A single phenylalanine sits among the many acidic and aliphatic residues that line this site on the target, an acetyltransferase of the GNAT family from an unclassified Streptomyces. The binder is a 68-residue minibinder with three helices. All structures and changes in binding described here come from prediction, not from experiment.

Target sequence, possibly one domain of the protein: MTLPTPTTPPLCTERLDFTPYRPEDEDHFVALLRNEVVCRWMGQDQVPEPDLRNLFKAIFTDVYPQRLFDVWGVWHDGTYIGHAECKKTGNVDGHELITALLPEYWGKGFGTEAVYGLMRHAAENLGLKEVYGMVGAENAASLALCRRLNAQHVRDVVGDDGTVTKMILIPLTDLI

Starting binder: MLTEEEKSLGYRAAYLYGNPILFRKPSKEGIRILEEVVERFVREGAPPEEIRLMRLALAAYEERYRRR

A model of the two together, with the target as the first chain:
């Protein structure tokens, strides 16, 4: 039995390749999302490893064949550095951009470059006029990027411990 | 209490049909937002099986909230 051909288009930026996942990328996906520093940056709880492997398999059995959303591995010079999605979200009637990079690649402009690459995809391939994101209020680097993108505040999501995640809207009309 | 299989289905449903908040640290605000998501699925006429799975994802999230 052959796996379905992915429908997510490959993308590139100056330094990054966004490549639809292949089954052999499973350990990359799992290692990234089990990384506690990455999960904390994303505001994501720890997902048990077997469940992460099940989610990865679902990319091939459900996400790509049904075109549920776009999902890529992110590569720099042939090395896996992270994960990206552009997906409809239950938070709003719209699409959310999601990125996560391995910590050794932070602080080099790759995060900003990845977000711009996803924004171009959303505008050019999906025809979207805006996209959304969730940014921790204490994530200074992400907030600085939001300011450069002229992101608009939508609402705060406040956790029980007082932590704040900001839902933001990024207009795409200025890109085109 | 949810079985291990039900919890695994909850993560899968959350990924395929749901909301990235289902993967965030549980909170009262998160529960309220996810209840609104399920209500929207119902209001918009999503397939019954997808609604059932999203309710399972919410139940798993609520259980994690109670156990934190």
């Amino acid at each position: 039995m052959t796996l379905p051909t992915p429908t997510t288009p490959p993308l590139c930026t100056e330094r990054l390749d966004f490549t639809p996942y292949r089954p052999e990328d499973e350990d990359h996906f799992v290692a990234l999302l089990r990384n506690e520093v990455v999960c904390r940056w994303m505001g994501q709880d720890q997902v048990p490893e077997p469940d992460l492997r099940n989610l990865f398999k679902a990319i091939f059995t459900d996400v790509y064949p049904q075109r549920l959303f776009d999902v890529w591995g992110v590569w720099h010079d042939g090395t896996y550095i992270g994960h990206a999605e552009c997906k409809k979200t239950g938070n709003v009637d719209g699409h959310e951009l999601i990125t996560a990079l391995l910590p050794e690649y932070w602080g080099k402009g790759f995060g900003t470059e990845a977000v711009y690459g996803l924004m171009r995809h959303a505008a050019e391939n999906l025809g979207l006029k805006e996209v959304y994101g969730m940014v921790g209020a204490e994530n200074a680097a992400s907030l600085a990027l939001c300011r450069r993108l002229n992101a608009q505040h939508v609402r705060d999501v406040v956790g029980d411990d007082g932590t704040v995640t900001k839902m933001i809207l990024i207009p795409l009309t200025d890109l085109i | 209490m949810l079985t291990e299989e039900e919890k695994s289905l909850g993560y899968r449903a959350a990924y395929l049909y749901g909301n990235p908040i289902l993967f965030r640290k549980p909170s009262k605000e998160g529960i309220r937002i996810l209840e609104e998501v399920v209500e929207r699925f119902v209001r918009e006429g999503a397939p019954p099986e997808e609604i059932r799975l999203m309710r399972l994802a919410l139940a798993a999230y609520e259980e994690r909230y109670r156990r934190r």

The binder's first helix lies along the target from V47 to D62 and reaches the phenylalanine, F69. The following loop runs past target Q44 and M134, and the second helix meets V157 and D160. Each round makes one swap in the reference, which is the best design up to that point and initially the starting binder.

## Round 1: Y11S

Under Y11S, predicted binding to the target is worse. In the first helix, the Y11 ring rests against target V47, P48 and D51, whereas serine only grazes L55. Contacts also shift in the binder's loop, but the simplest inference is that serine is too small to cover this partly nonpolar patch. The reference keeps Y11.

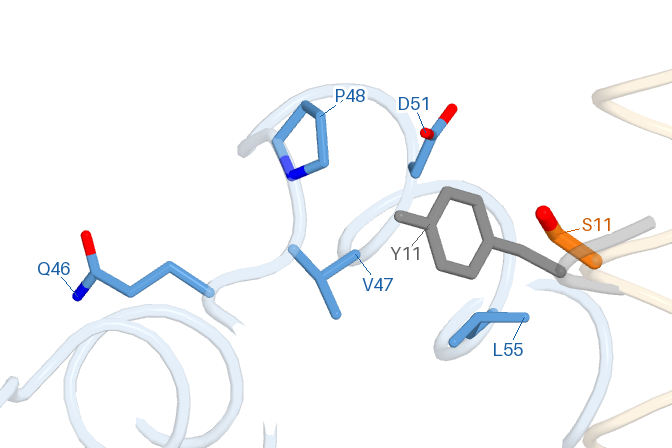
Y11S beside target V47, P48, D51 and L55, with the old side chain in gray, the new one in orange and target residues in blue. These views use one predicted model apiece and draw its polar contacts as dashes; only those that persist from model to model count as bonds in the text.

## Round 2: E29S

E29S has essentially no effect on modelled binding. In the second helix, E29 leans on target V157, while serine hydrogen-bonds to the V158 backbone instead. Binder E36 gains a salt bridge to R155 as binder K25 loses its own to D161. These exchanges may offset each other, and the swap is not kept.

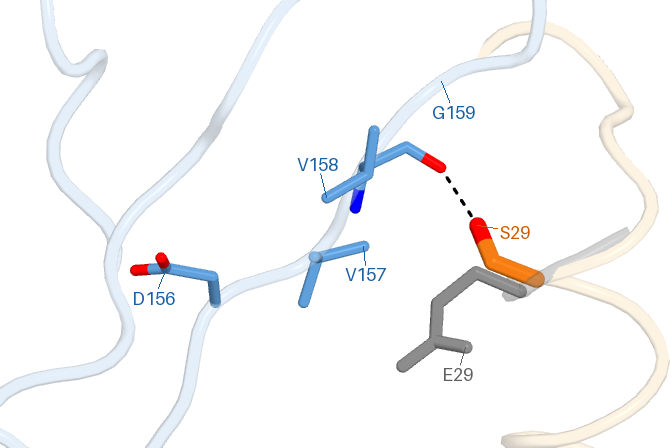
E29S beside target V157, V158 and G159.

## Round 3: Y15R

Y15R is predicted to make the binder far looser than the reference. Y15, in the first helix, lies against target L55, F69 and E85, hydrogen-bonds to E85, and bonds through its backbone to K87. The arginine variant cannot be placed reliably on the target, so its contacts are unknown. A positive charge plausibly suits the greasy L55 and F69 surface poorly, even with E85 nearby. Y15 stays.

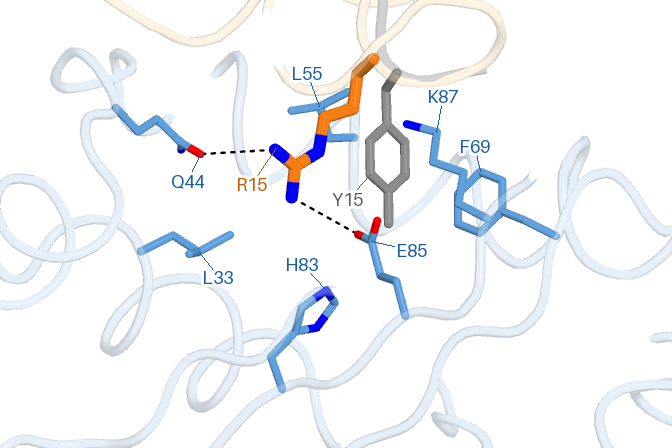
Y15R among target L55, F69, H83, E85 and K87.

## Round 4: Y15M

Under Y15M, computed binding is worse. Methionine retains the contacts with target L55 and F69 and the backbone bond to K87, and it adds contact with A58. It has no hydroxyl to offer E85, however, and that interaction disappears along with some contacts farther along the binder. Nonpolar bulk seems to replace only part of what tyrosine provides, and the reference is unchanged.

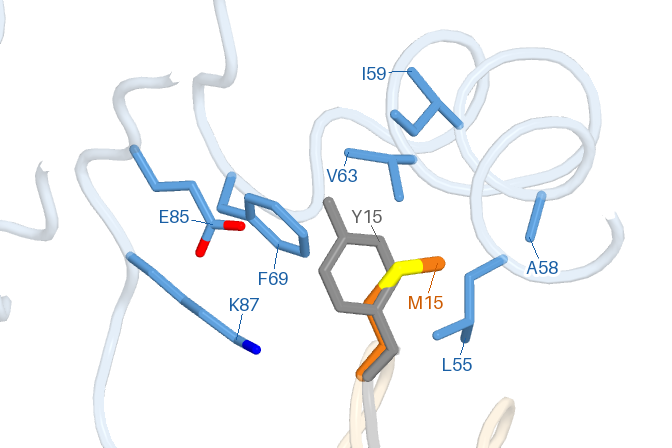
Y15M among target L55, A58, F69, E85 and K87.

## Round 5: Y15K

Y15K is strongly unfavorable in the prediction. As with arginine, no trustworthy bound arrangement emerges to compare with that of tyrosine. Both results suggest that a flexible, positively charged chain cannot stand in for the ring beside target L55 and F69. The swap is discarded.

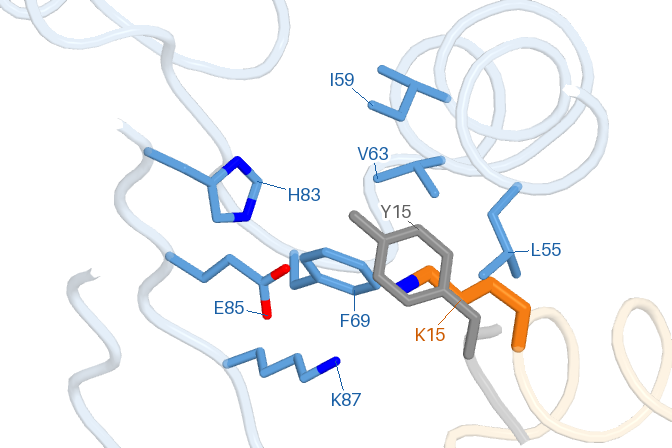
Y15K among target L55, F69, E85 and K87.

## Round 6: K28A

K28A is expected to leave the binder neither tighter nor looser. At the start of the second helix, K28 hydrogen-bonds to target D160 through its backbone, and alanine does the same, which probably explains the tolerance. Binder R68 loses its salt bridge to D160 at no evident cost. The reference retains K28.

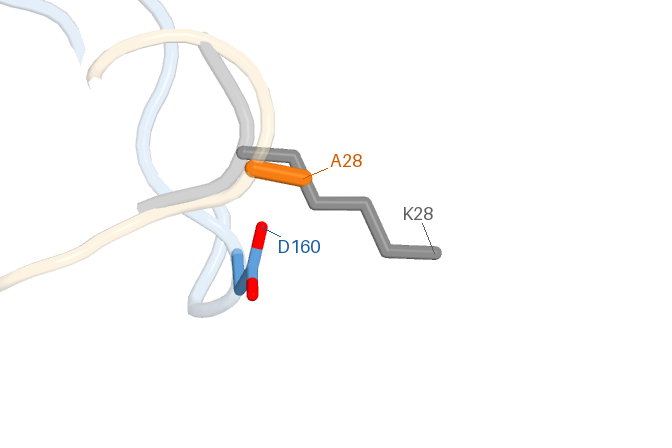
K28A beside target D160.

## Round 7: I21V

Under I21V, predicted binding is about the same. The loop residue I21 touches target M134, while the shorter valine loses that contact and only brushes N91. Binder K25, S27 and E29 also let go of D161, G159 and V157, respectively. These contacts appear dispensable here, but the swap offers no gain and is dropped.

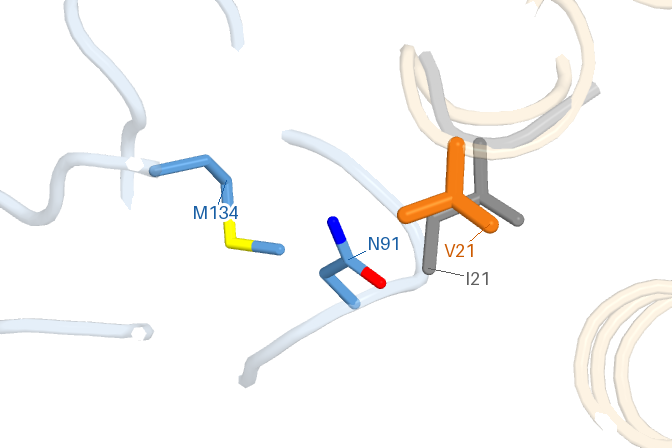
I21V near target N91 and M134.

## Round 8: R24F

R24F has no appreciable effect on computed binding. R24, also in the loop, hydrogen-bonds to the backbone of target M42. Phenylalanine cannot, and lies against Q44 and M134 instead. Binder K25 trades its D161 salt bridge for a backbone bond to G43, and binder I21 leaves M134. Ring contact may compensate for the losses, and R24 remains.

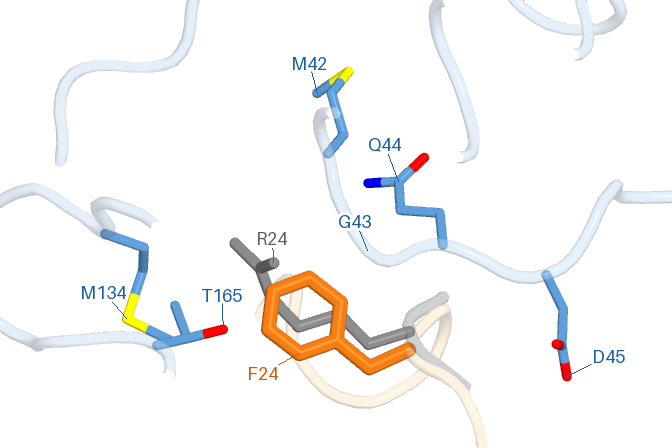
R24F near target M42, G43, Q44 and M134.

## Round 9: R24K

R24K likely leaves the binder neither tighter nor looser than the reference, according to the prediction. Lysine preserves both the charge and the hydrogen bond to the target M42 backbone, and it also touches G43. Binder E29 loses contact with V157. The conservative swap appears to do the same job as arginine and is not adopted.

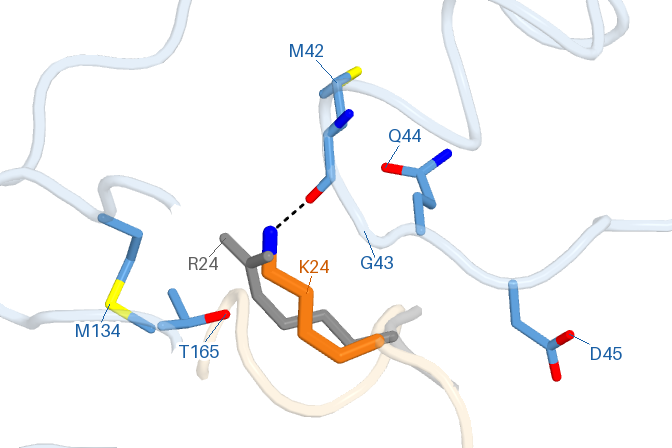
R24K near target M42, G43 and Q44.

## Round 10: L16Y

Under L16Y, modelled binding is far worse. L16, in the first helix, fits against target D62 and L68. Tyrosine stays on D62, hydrogen-bonds to it and reaches A58, but it loses L68. Elsewhere, binder R64 gains a salt bridge to D45 and binder K25 loses the one to D161. The larger, more polar ring may fit this spot poorly, although the contacts alone do not explain so large a drop. L16 stays.

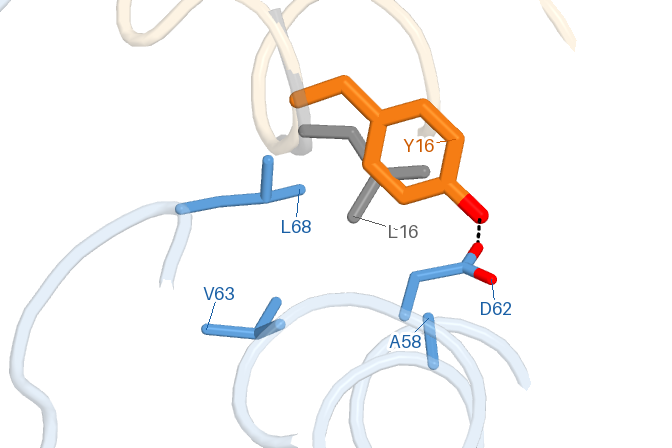
L16Y beside target A58, D62 and L68.

## Round 11: R24Y

R24Y is effectively neutral for predicted binding. Tyrosine gives up the bond to the target M42 backbone and rests on Q44, while binder K25 and E29 lose their contacts with D161 and V157. Arginine, lysine and both aromatic rings perform alike, which suggests that this position accepts varied large side chains. The reference stands.

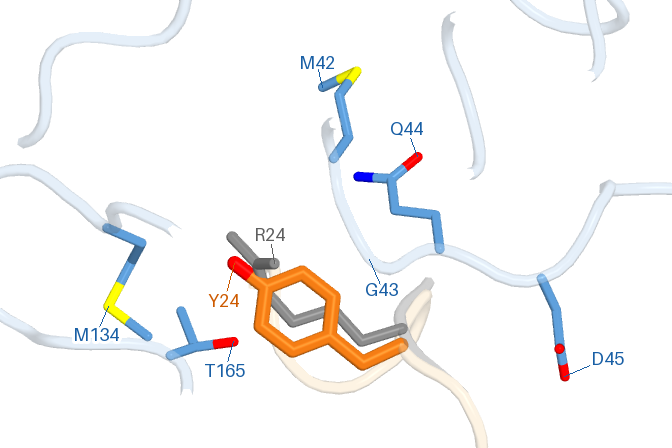
R24Y near target M42, Q44 and M134.

## Round 12: L22S

L22S is predicted to make the binder tighter than the reference. Neither leucine nor serine at this loop position makes lasting contact with the target, so the effect is presumably indirect. Binder G18 gains a backbone-to-backbone hydrogen bond with target G90, and binder P20 meets T89, while I21 leaves M134. A small polar residue may let the loop settle closer to T89 and G90. The L22S design becomes the reference.

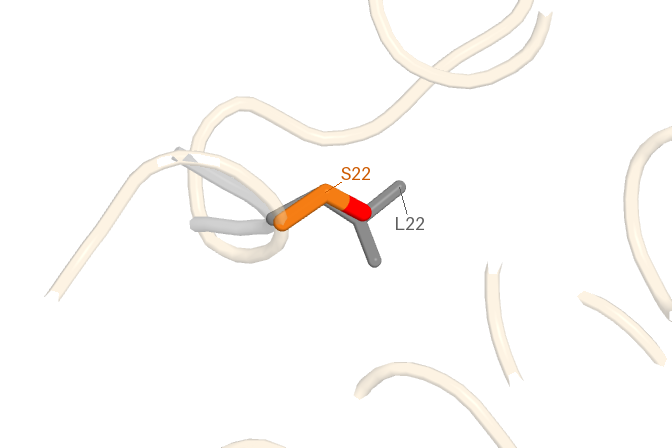
L22S, with no target residue near enough to be shown.

## Round 13: S27T

Under S27T, computed binding is worse than for the L22S reference. S27, just ahead of the second helix, touches target G159 and D160, whereas threonine touches only G159. Binder P20 gains contact with I98, but the bond from G18 to target G90 and the salt bridge from K25 to D161 are lost. The extra methyl group may displace the loop. The reference keeps S27.

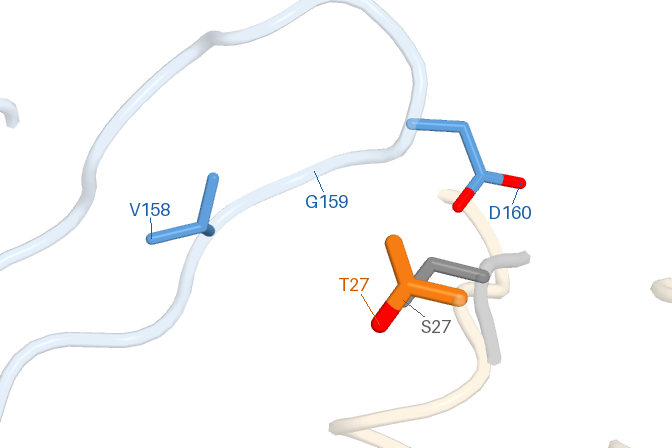
S27T beside target V158, G159 and D160.

## Round 14: Y15V

Y15V is strongly unfavorable for modelled binding. Valine still touches target L55 and F69, but it loses both the E85 interaction and the backbone bond to K87. New contacts from binder S8, R24 and R64 do not make up the difference. Methionine, which keeps the K87 bond, is less damaging in its own round, so length and shape seem to matter as well as nonpolar character. Y15 is retained.

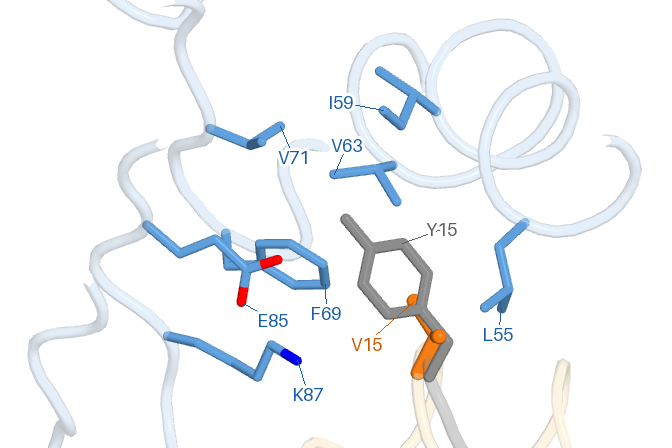
Y15V among target L55, F69, E85 and K87.

## Round 15: R12N

R12N is expected to make the binder looser than the reference. From the first helix, R12 forms a salt bridge with target D62. The shorter, neutral asparagine only skims N54, L55 and A58. With no other contact changing, the lost charge pair is the likely cause, and R12 stays.

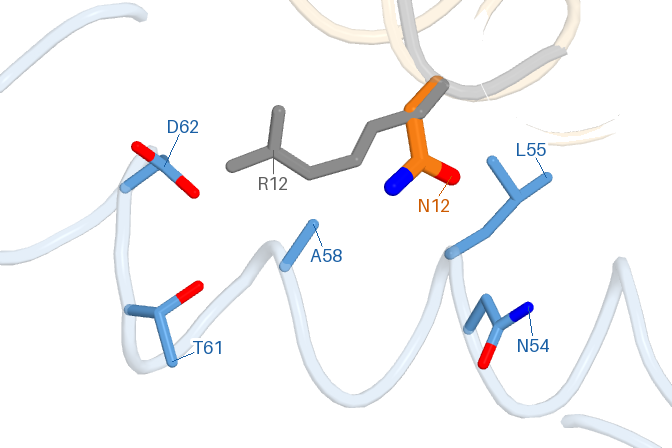
R12N near target N54, L55, A58 and D62.

## Round 16: P20Q

Under P20Q, predicted binding is better. In the reference loop, P20 touches target T89. Glutamine instead lies along E96 and I98 and hydrogen-bonds to Q44, which a proline side chain cannot do. Binder I21 also gains contact with M134 and V157, and binder I33 with N91. The longer polar side chain and a less constrained backbone may both contribute. The swap is carried forward, making P20Q/L22S the reference.

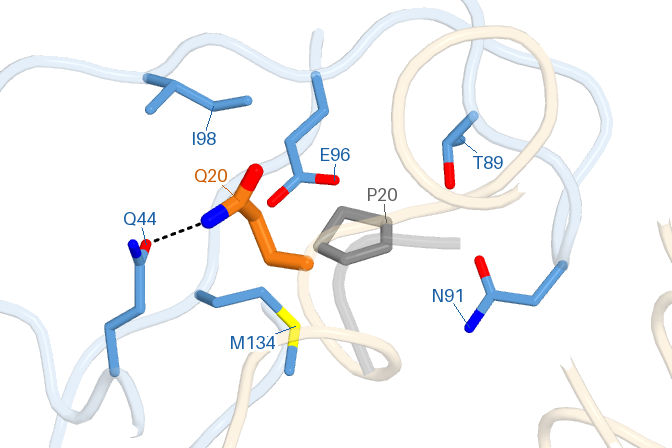
P20Q among target Q44, T89, E96 and I98.

## Round 17: R40K

R40K has essentially no effect on computed binding. In the current reference, R40 in the second helix hydrogen-bonds to the backbone of target T89, G90 and V92, touches V92 and forms a salt bridge with D93. It also sits near the positively charged K88. Lysine merely grazes G90, and binder R24 and I33 lose contacts with G43 and N91. Relief of repulsion from K88 could offset some of this, but the contacts do not really explain the tolerance. R40 is kept.

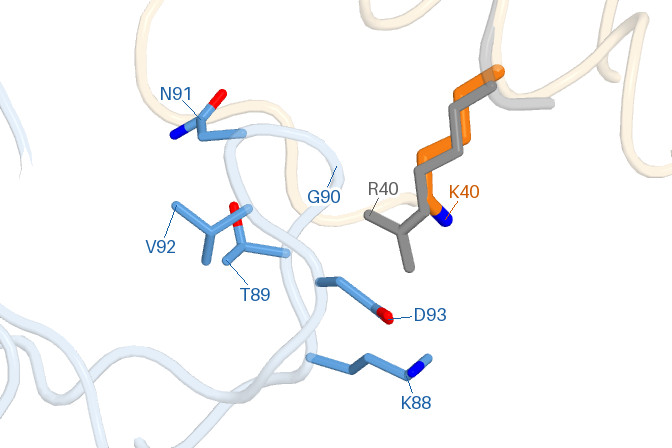
R40K near target K88, T89, G90, V92 and D93.

## Round 18: E50R

E50R is predicted to leave the binder neither tighter nor looser. Position 50, in the third helix, has no persistent target contact with either side chain, which probably explains why reversing its charge matters so little. Hydrogen bonds from binder N19 to N91 and from R40 to T89 disappear without an evident penalty. The swap is not kept.

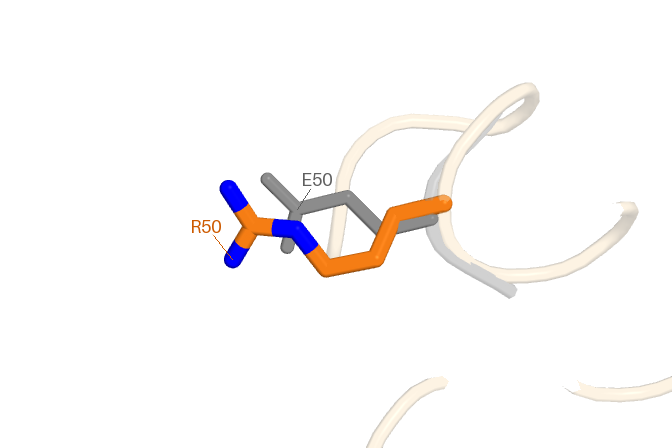
E50R, with no target residue near enough to be shown.

## The resulting design

The best design overall is P20Q/L22S. It is predicted to bind far better than the starting binder, and its interface is modelled with confidence.

Final binder: MLTEEEKSLGYRAAYLYGNQISFRKPSKEGIRILEEVVERFVREGAPPEEIRLMRLALAAYEERYRRR

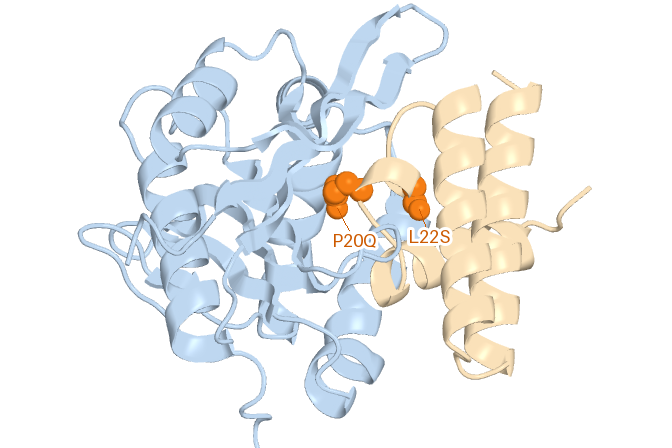
The whole final complex, with the target in pale blue, the binder in pale orange and the side chains that differ from the start as orange spheres.

## What the predictions favor

The first helix appears to carry the interface. The predictions favor tyrosine at binder position 15, where the ring meets target L55 and F69 and the hydroxyl reaches E85. They also favor a broad ring at 11 over V47 and P48, a long positive side chain at 12 opposite D62, and leucine at 16 beside L68. They disfavor charged or aliphatic replacements at 15, short polar residues at 11 and 12, and tyrosine at 16.

Both predicted gains come from the binder's loop. Glutamine at 20 reaches target Q44, E96 and I98, while serine at 22 seems to help without touching the target. At 27, serine is preferred to the branched threonine. Binder F23 touches Q44, V47 and L55 in both the starting and final designs, but its importance is untested.

Binder positions 21, 24, 28, 29, 40 and 50 tolerate the swaps tried, even where hydrogen bonds or salt bridges are lost. For this target, the predictions favor preserving the fit of Y11, R12, Y15 and L16 while tuning the loop that follows them.